Fitting a nanobody to a helix-turn-helix protein

An arginine stands on one helix of this target, a helix-turn-helix protein, with a lysine about a turn away. Beside that positive patch lie a short loop and a leucine-rich stretch of surface. Our binder is a nanobody, whose three binding loops are CDR1, CDR2 and CDR3. All structures and changes in binding described here are predicted, not measured.

The target: MTIIDQWTGRHAHALRAAMRLTNEAFAEHLGVAPRTIAKWRERPEMVPSPQLQEALDTSLNLATKETHARFIANLGVESRPALDESLLSQLHAAVGDLTRVLARMAAEPVTPRASSPGELPTEAGARHA

The starting nanobody: QVQLQESGGGLVQAGSSLRLACAATGSSLRVGFMGWYRQAPGKQRGMVAIINREQQTQYADSVKGRFTISRDNAKNTVYLQMNSLKPEDTATYYCHATIYDLDTDEDDAYPYWGQGTQVTVSS

Here is the predicted structure of the unmutated complex.
Amino acid sequence: MTIIDQWTGRHAHALRAAMRLTNEAFAEHLGVAPRTIAKWRERPEMVPSPQLQEALDTSLNLATKETHARFIANLGVESRPALDESLLSQLHAAVGDLTRVLARMAAEPVTPRASSPGELPTEAGARHA
Amino acid sequence: QVQLQESGGGLVQAGSSLRLACAATGSSLRVGFMGWYRQAPGKQRGMVAIINREQQTQYADSVKGRFTISRDNAKNTVYLQMNSLKPEDTATYYCHATIYDLDTDEDDAYPYWGQGTQVTVSS
């Protein structure tokens, strides 16, 4: 059996997709309100109630082998780190560090004792959608 | 109001058969899983069989091949056909279902339990 320690909205969505059910059909399958399924899609990190944890366990335990295989595949895709956000940030930082080192090696003719800059700007702006 | 109504228990000889039934009643129900659990004196309640709306089933190892669970989705009724009964099958059998009442504003699956029906198998 597949081991989900704690179901989240992301896991529930992955199960629904593996079963190839609409939100309405999945709600009927579990015996829950349709808005519950919608909330899981909107908030992938939310943790369903203990009763829903048990219901999701039951759904997975009863699922066909084909559904299990698709569910595991869906979890692998969804559990991978977000390449474009995390890795891109790491690459950007690394490139920046390398660029600064190369610039210092090539350009700095004198190494005076540097005073630290006096200020650390605080990020104060916020964007609203 | 949501209720689970069980029937079909009794006292039988080993090797006999019984059929349990359980109907979910209420005005506007979405019934998810249905199943049967049992509890013998001094033991914890354990799963016997579970069935979903898609007719997929799971059984406890101790009853595989002897018990058959089925359901009628139009009647919101679950059945347990118990064949080749053994004294070890003696227990109170409870109907279980996840039910959403369409007239409520609740989000969660609500587990409902029947009152229990006694099955006694004499040797």

Numbering runs sequentially along each chain, without an antibody scheme. Every candidate mutates the nanobody and is compared with the working design, the best version so far.

Problem: Ala109 in CDR3 only grazes target Gly31, Val32, Gln51 and Leu52. What does Ala109Pro do?

Solution: Computed binding goes up, and this becomes the working design. Proline packs against target Val32 and Leu52, although nanobody Tyr100 loses a backbone hydrogen bond to target Gly31. The ring probably fills this greasy spot better and may stiffen the loop.

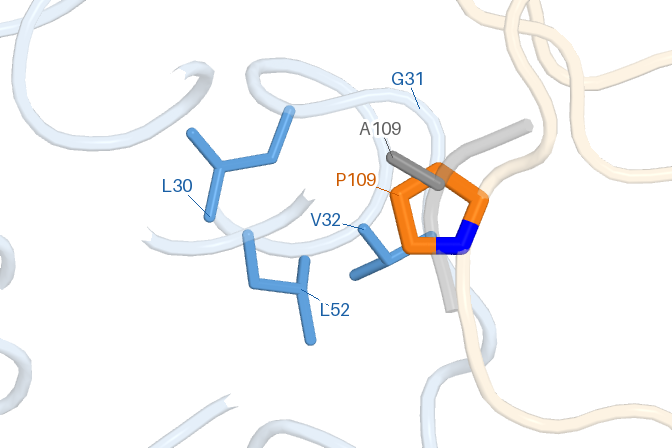
Ala109Pro near target Val32 and Leu52, with the old side chain gray, the new one orange and the target blue. These views use one predicted model apiece and draw its polar contacts as dashes; the description keeps to bonds found in a majority of the models.

Problem: What about Gly32Ser/Glu54Arg/Ile99Leu/Asp107Glu? Gly32 and Ile99 brush the target near its Gly31. Glu54 hydrogen-bonds to target His29, while Asp107 has a backbone bond to target Thr36 and a salt bridge to Lys39.

Solution: The candidate badly underperforms in silico, with no reliable bound structure. Reversing the charge beside target His29 is one suspect among the four changes.

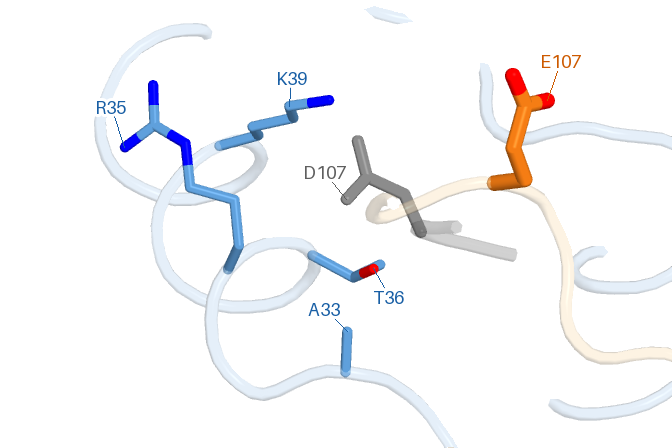
Asp107Glu laid onto the earlier pose, near target Arg35, Thr36 and Lys39.

Problem: Phe33 in CDR1 rests on target Leu30, Ala55, Thr58, Ser59 and Leu62, and Tyr100 on target Val32 and Ala33. Gln58 and Pro111 make only glancing contact. How does Phe33Leu/Gln58Ile/Tyr100Phe/Pro111Val fare?

Solution: It is expected to be a much weaker binder. Leu33 keeps only target Thr58. Ile58, Phe100 and Val111 all find packing, so the lost aromatic coverage at 33 is the likeliest cause.

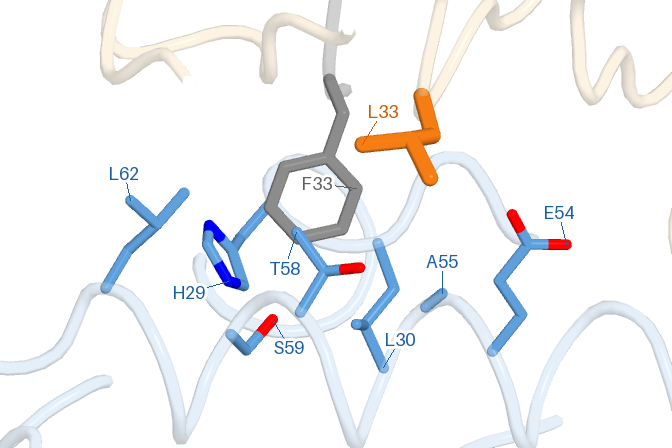
Phe33Leu among target Leu30, Ala55, Thr58, Ser59 and Leu62.

Problem: Gln58 in CDR2 skims target Asn61 and Leu62. What happens with Gln58Lys alone?

Solution: Computed binding goes down. Lysine skims the same residues, so the contacts do not explain the drop.

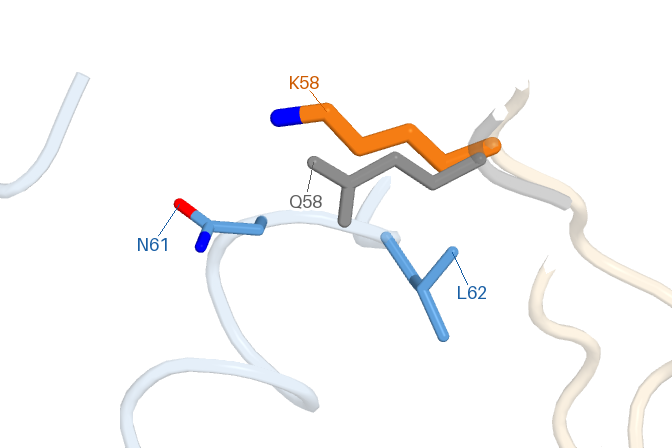
Gln58Lys beside target Asn61 and Leu62.

Problem: Glu54 in CDR2 hydrogen-bonds to target His29. What does Glu54Gln change?

Solution: The swap is computed to be highly unfavorable, and no dependable pose emerges. Glutamine has nearly the same shape, which suggests that the histidine needs a negatively charged acceptor.

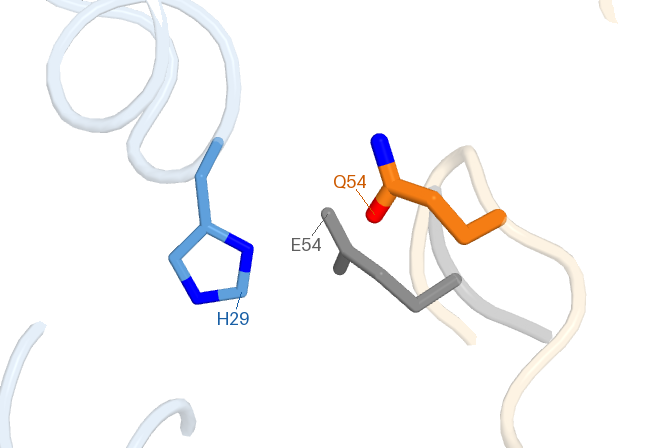
Glu54Gln beside target His29.

Problem: Arg30 forms a salt bridge with target Glu24 and lies against Glu28, Gly31 and Pro34. Ile50 grazes target Thr58 and Leu62, while Phe33 and Pro109 fill their hydrophobic sites. How does Arg30Asn/Phe33Tyr/Ile50Val/Pro109Ala compare?

Solution: It underperforms in silico. Asn30 bonds to the backbone of target Val32 and Val50 meets Leu62, but salt bridges to target Glu24 and Glu28 disappear. Tyr33 keeps only target Ala55 and Thr58, and Ala109 loses Leu52. Any of these losses could contribute.

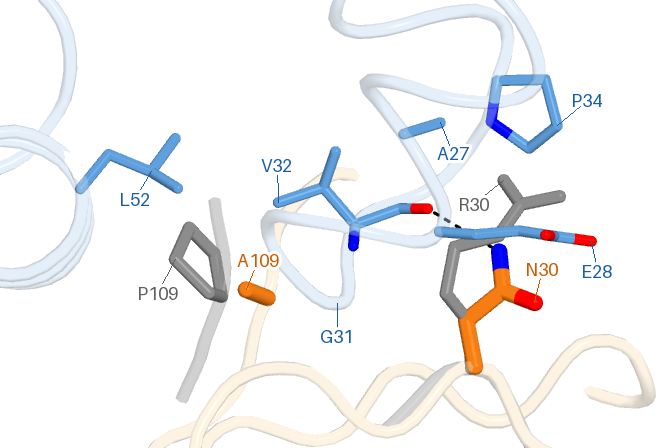
Arg30Asn/Pro109Ala near target Glu28, Gly31, Val32 and Leu52, with the old binder laid onto the new pose.

Problem: Phe33 spans the patch from target Leu30 to Leu62. What does Phe33Tyr do by itself?

Solution: Computed binding falls sharply, leaving no trustworthy pose. The hydroxyl probably suits this largely nonpolar patch poorly. The previous candidate keeps a pose with tyrosine, but there too the ring covers less of the patch.

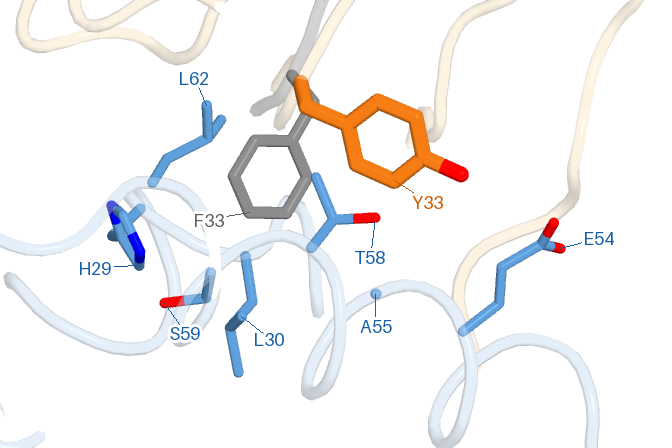
Phe33Tyr among target Leu30, Ala55, Thr58 and Leu62.

Problem: Arg30 pairs with target Glu24, Ile50 lightly touches target Thr58 and Leu62, and Gln56 leans on that same leucine. What comes of Arg30Phe/Ile50Tyr/Gln56Asn?

Solution: A far weaker binder is expected, with no convincing pose. The two new rings may crowd the interface, though neither is tested alone.

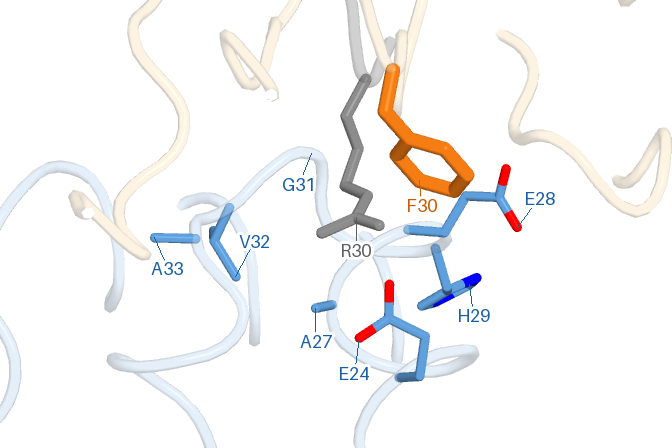
Arg30Phe laid onto the earlier pose, near target Glu24, Glu28 and Gly31.

Problem: Nanobody Leu29 has no steady contact. Asn52 packs against target His29 and Leu62, Gln56 against Leu62, and Gln58 skims Asn61 and Leu62. What about Leu29Ile/Asn52Ser/Gln56Asn/Gln58Lys?

Solution: This candidate outperforms in silico, and all four mutations enter the working design. Ile29 makes no steady contact, Ser52 draws back, Asn56 stays on target Leu62, and Lys58 settles on Asn61. Nanobody Glu54 now also packs against target His29, though Arg53 loses its salt bridge to Glu28. Smaller side chains may let CDR2 seat better. Lys58 is unfavorable alone, so context probably matters.

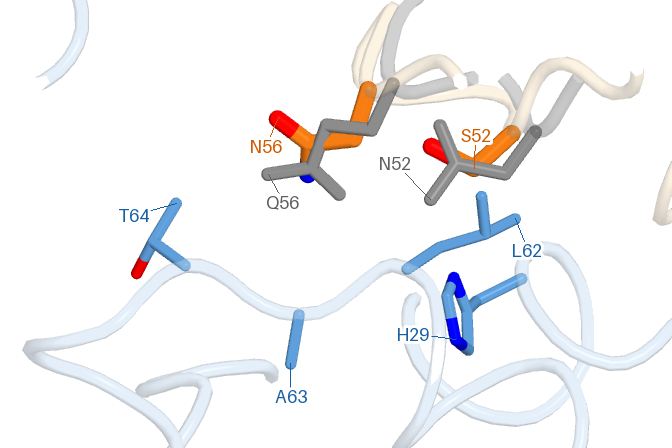
Gln56Asn and Asn52Ser near target His29 and Leu62.

Problem: Ser52 brushes target His29 and Leu62, Glu54 holds that histidine, and the backbone of Glu106 bonds to target Arg35. How does Ser52Asn/Glu54Ile/Glu106Asp fare?

Solution: Computed binding drops steeply, and the pose becomes uncertain. Isoleucine's side chain cannot hydrogen-bond to the histidine, which fits the Glu54Gln result, although the other mutations may contribute.

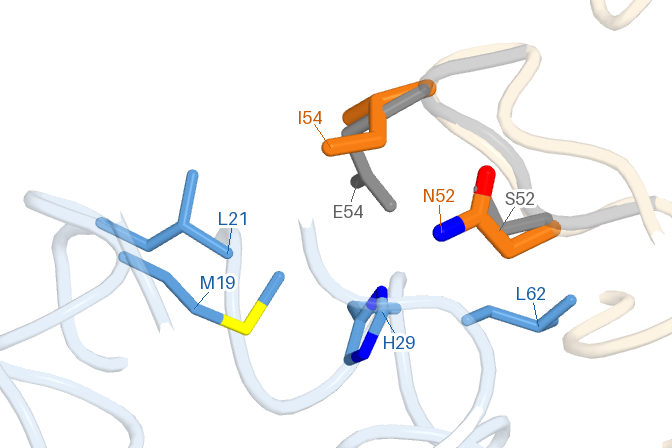
Glu54Ile and Ser52Asn laid onto the earlier pose, near target His29 and Leu62.

Problem: Arg53 lies against target Glu28, and Thr98 grazes target Leu30. Tyr100 covers target Val32 and Ala33 and bonds to Arg35, while Asp108 bonds to target Ser49. What does Arg53Asp/Thr98Glu/Tyr100Leu/Asp108Glu do?

Solution: The set is computed to be strongly unfavorable. Asp53 puts negative charge next to target Glu28, Glu98 finds no steady partner, and Leu100 drops the Arg35 bond. Glu108 keeps target Ser49 and reaches Leu52, which nanobody Pro109 loses. Repulsion and the missing hydrogen bond plausibly both count.

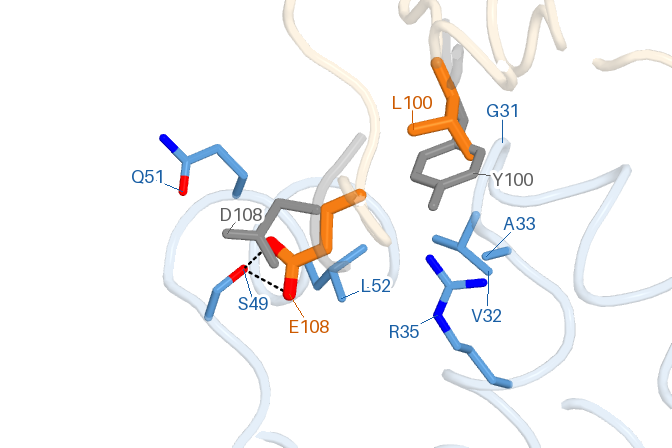
Tyr100Leu and Asp108Glu near target Val32, Ala33, Arg35, Ser49 and Leu52.

Problem: Asn56 touches target Leu62, Lys58 target Asn61, and Pro109 target Val32 and Leu52. What follows from Asn56Gln/Lys58Gln/Pro109Met?

Solution: Computed binding is about level, so the working design stays. Gln56 keeps target Leu62 and Gln58 loosens. Met109 extends to target Gly31, Gln51 and Ala55 as well. The site seems to have room for methionine, though gains and losses may cancel.

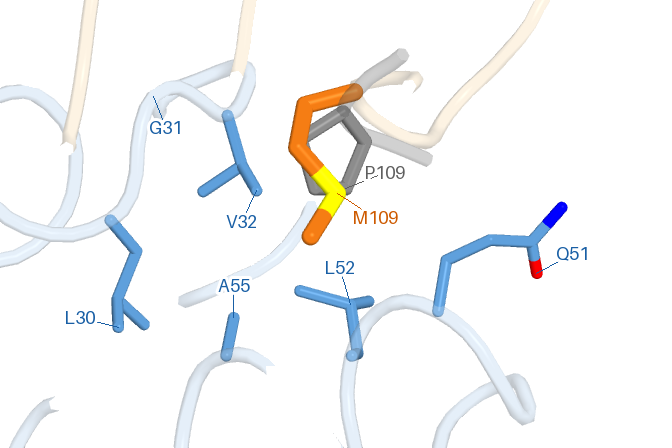
Pro109Met among target Gly31, Val32, Gln51, Leu52 and Ala55.

Problem: In CDR3, Glu106 bonds through its backbone to target Arg35, Asp108 bonds to Ser49, and Pro109 sits on Val32 and Leu52. How about Glu106Trp/Asp108Tyr/Pro109Met?

Solution: It underperforms in silico by a wide margin. Trp106 retains the backbone bond and Met109 still packs, but Tyr108 has no steady contact. Losing the Ser49 bond, plus two acids near a positive patch, may explain it.

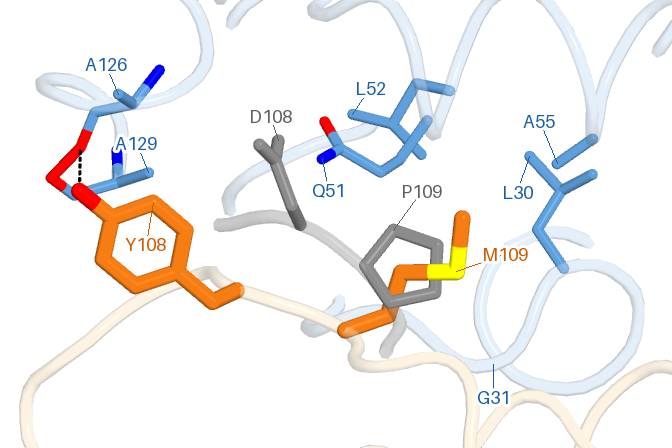
Pro109Met and Asp108Tyr near target Gln51, Leu52 and Ala55.

Problem: Gly32 skims target residues Glu28 to Gly31, next to the broadly packed Phe33. Ser52 brushes target His29 and Leu62, and Glu106 has its backbone bond to target Arg35. What does Gly32Thr/Phe33Val/Ser52Gly/Glu106Asp give?

Solution: Much weaker binding is expected, and no credible pose is found. Valine is probably too small to replace the ring, and threonine may crowd the space at 32.

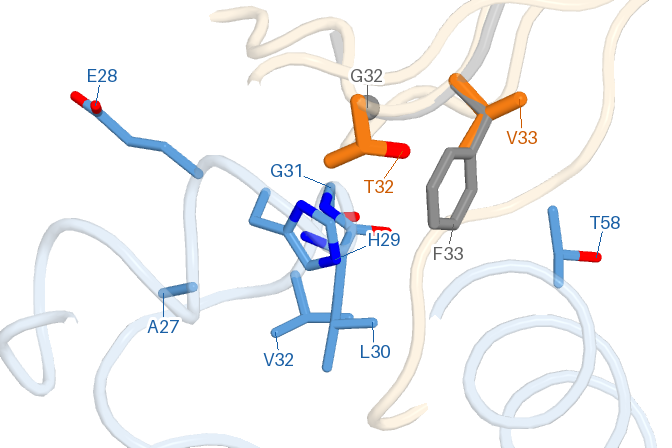
Phe33Val and Gly32Thr laid onto the earlier pose, near target Glu28, His29, Leu30 and Gly31.

Problem: Arg30 pairs with target Glu24, packs against Glu28 and Gly31, and bonds to the Val32 backbone. Leu102 and Pro111 have no steady contact. What about Arg30Ile/Leu102Arg/Pro111Asn?

Solution: Computed binding goes up, and the working design takes all three. Ile30 keeps only target Glu28, Arg102 has no steady partner, and Asn111 grazes target Gln51 and Glu54. Elsewhere, nanobody Thr98 gains a bond to the target Leu30 backbone, and Asp107 packs against target Arg35. The benefit may be indirect, through better seating of CDR3.

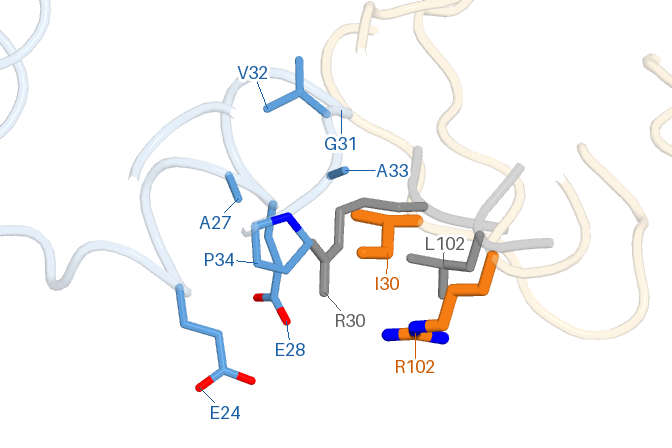
Arg30Ile and Leu102Arg, shown with target Glu24, Glu28, Gly31 and Val32.

Problem: Ile99 in CDR3 just reaches target Gly31. What does Ile99Gln do?

Solution: A weaker binder is expected. Glutamine makes the same faint contact, but nanobody Asp107 and Asp108 lose packing with target Arg35 and Leu52, respectively. Isoleucine may support the loop's shape.

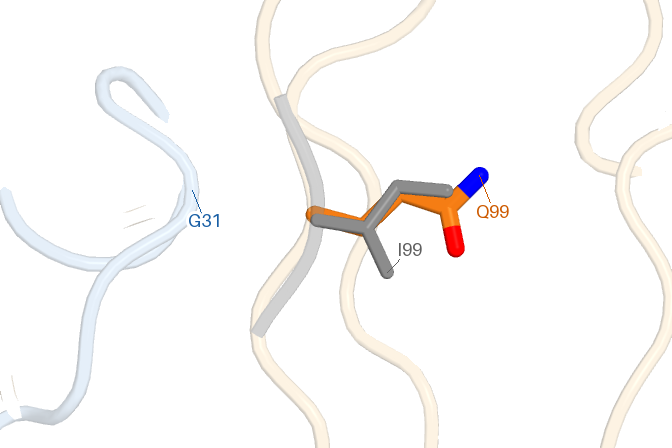
Ile99Gln beside target Gly31.

Problem: Phe33 fills its patch, Asp105 forms a salt bridge with target Arg35, and Asp107 with both Arg35 and Lys39. How does Phe33Trp/Asp105Gln/Asp107Trp compare?

Solution: It is computed to be very unfavorable, without a reliable pose. Removing both acids rules out those salt bridges, and tryptophan may be too large at 33, but the effects cannot be separated.

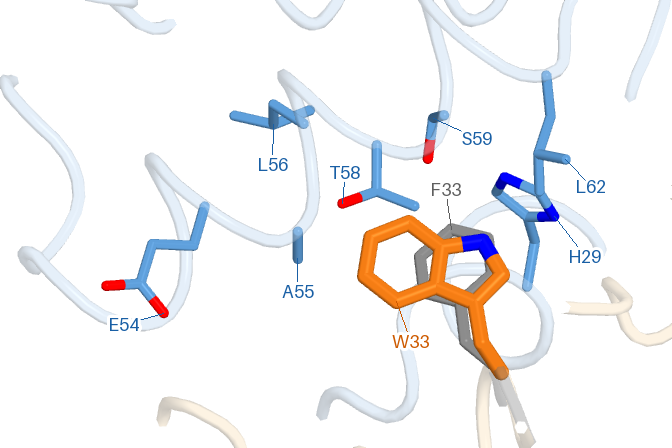
Phe33Trp among target His29, Ala55, Thr58, Ser59 and Leu62.

The best design overall carries Leu29Ile/Arg30Ile/Asn52Ser/Gln56Asn/Gln58Lys/Leu102Arg/Ala109Pro/Pro111Asn. It far outperforms the start in silico, and its interface is predicted with confidence.

Its sequence: QVQLQESGGGLVQAGSSLRLACAATGSSIIVGFMGWYRQAPGKQRGMVAIISREQNTKYADSVKGRFTISRDNAKNTVYLQMNSLKPEDTATYYCHATIYDRDTDEDDPYNYWGQGTQVTVSS

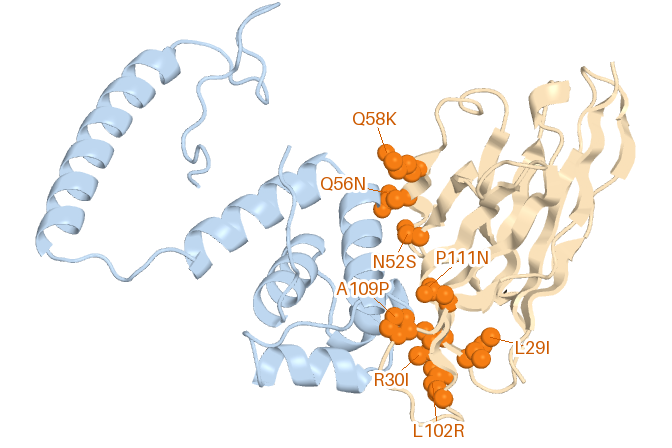
The final complex, with the target pale blue, the nanobody pale orange and the changed side chains as orange spheres.

What does this target want? The predictions favor phenylalanine at nanobody position 33, on the patch around target Leu30 and Leu62, and glutamate at 54, facing target His29. Even close chemical relatives fare poorly at both. They also favor proline at 109 against target Val32 and Leu52, with methionine a possible alternative, and isoleucine over glutamine at 99.

Evidence from combined mutations is less certain. It supports keeping nanobody Asp105 and Asp107 against target Arg35 and Lys39, Tyr100 over target Val32 and Ala33, an acid at 108 near target Ser49, and compact polar residues at 52 and 56. The salt bridge to target Glu24 appears dispensable. The predictions argue against enlarging nanobody Gly32, placing an acid beside target Glu28, or trading the CDR3 acids for bulky aromatic rings.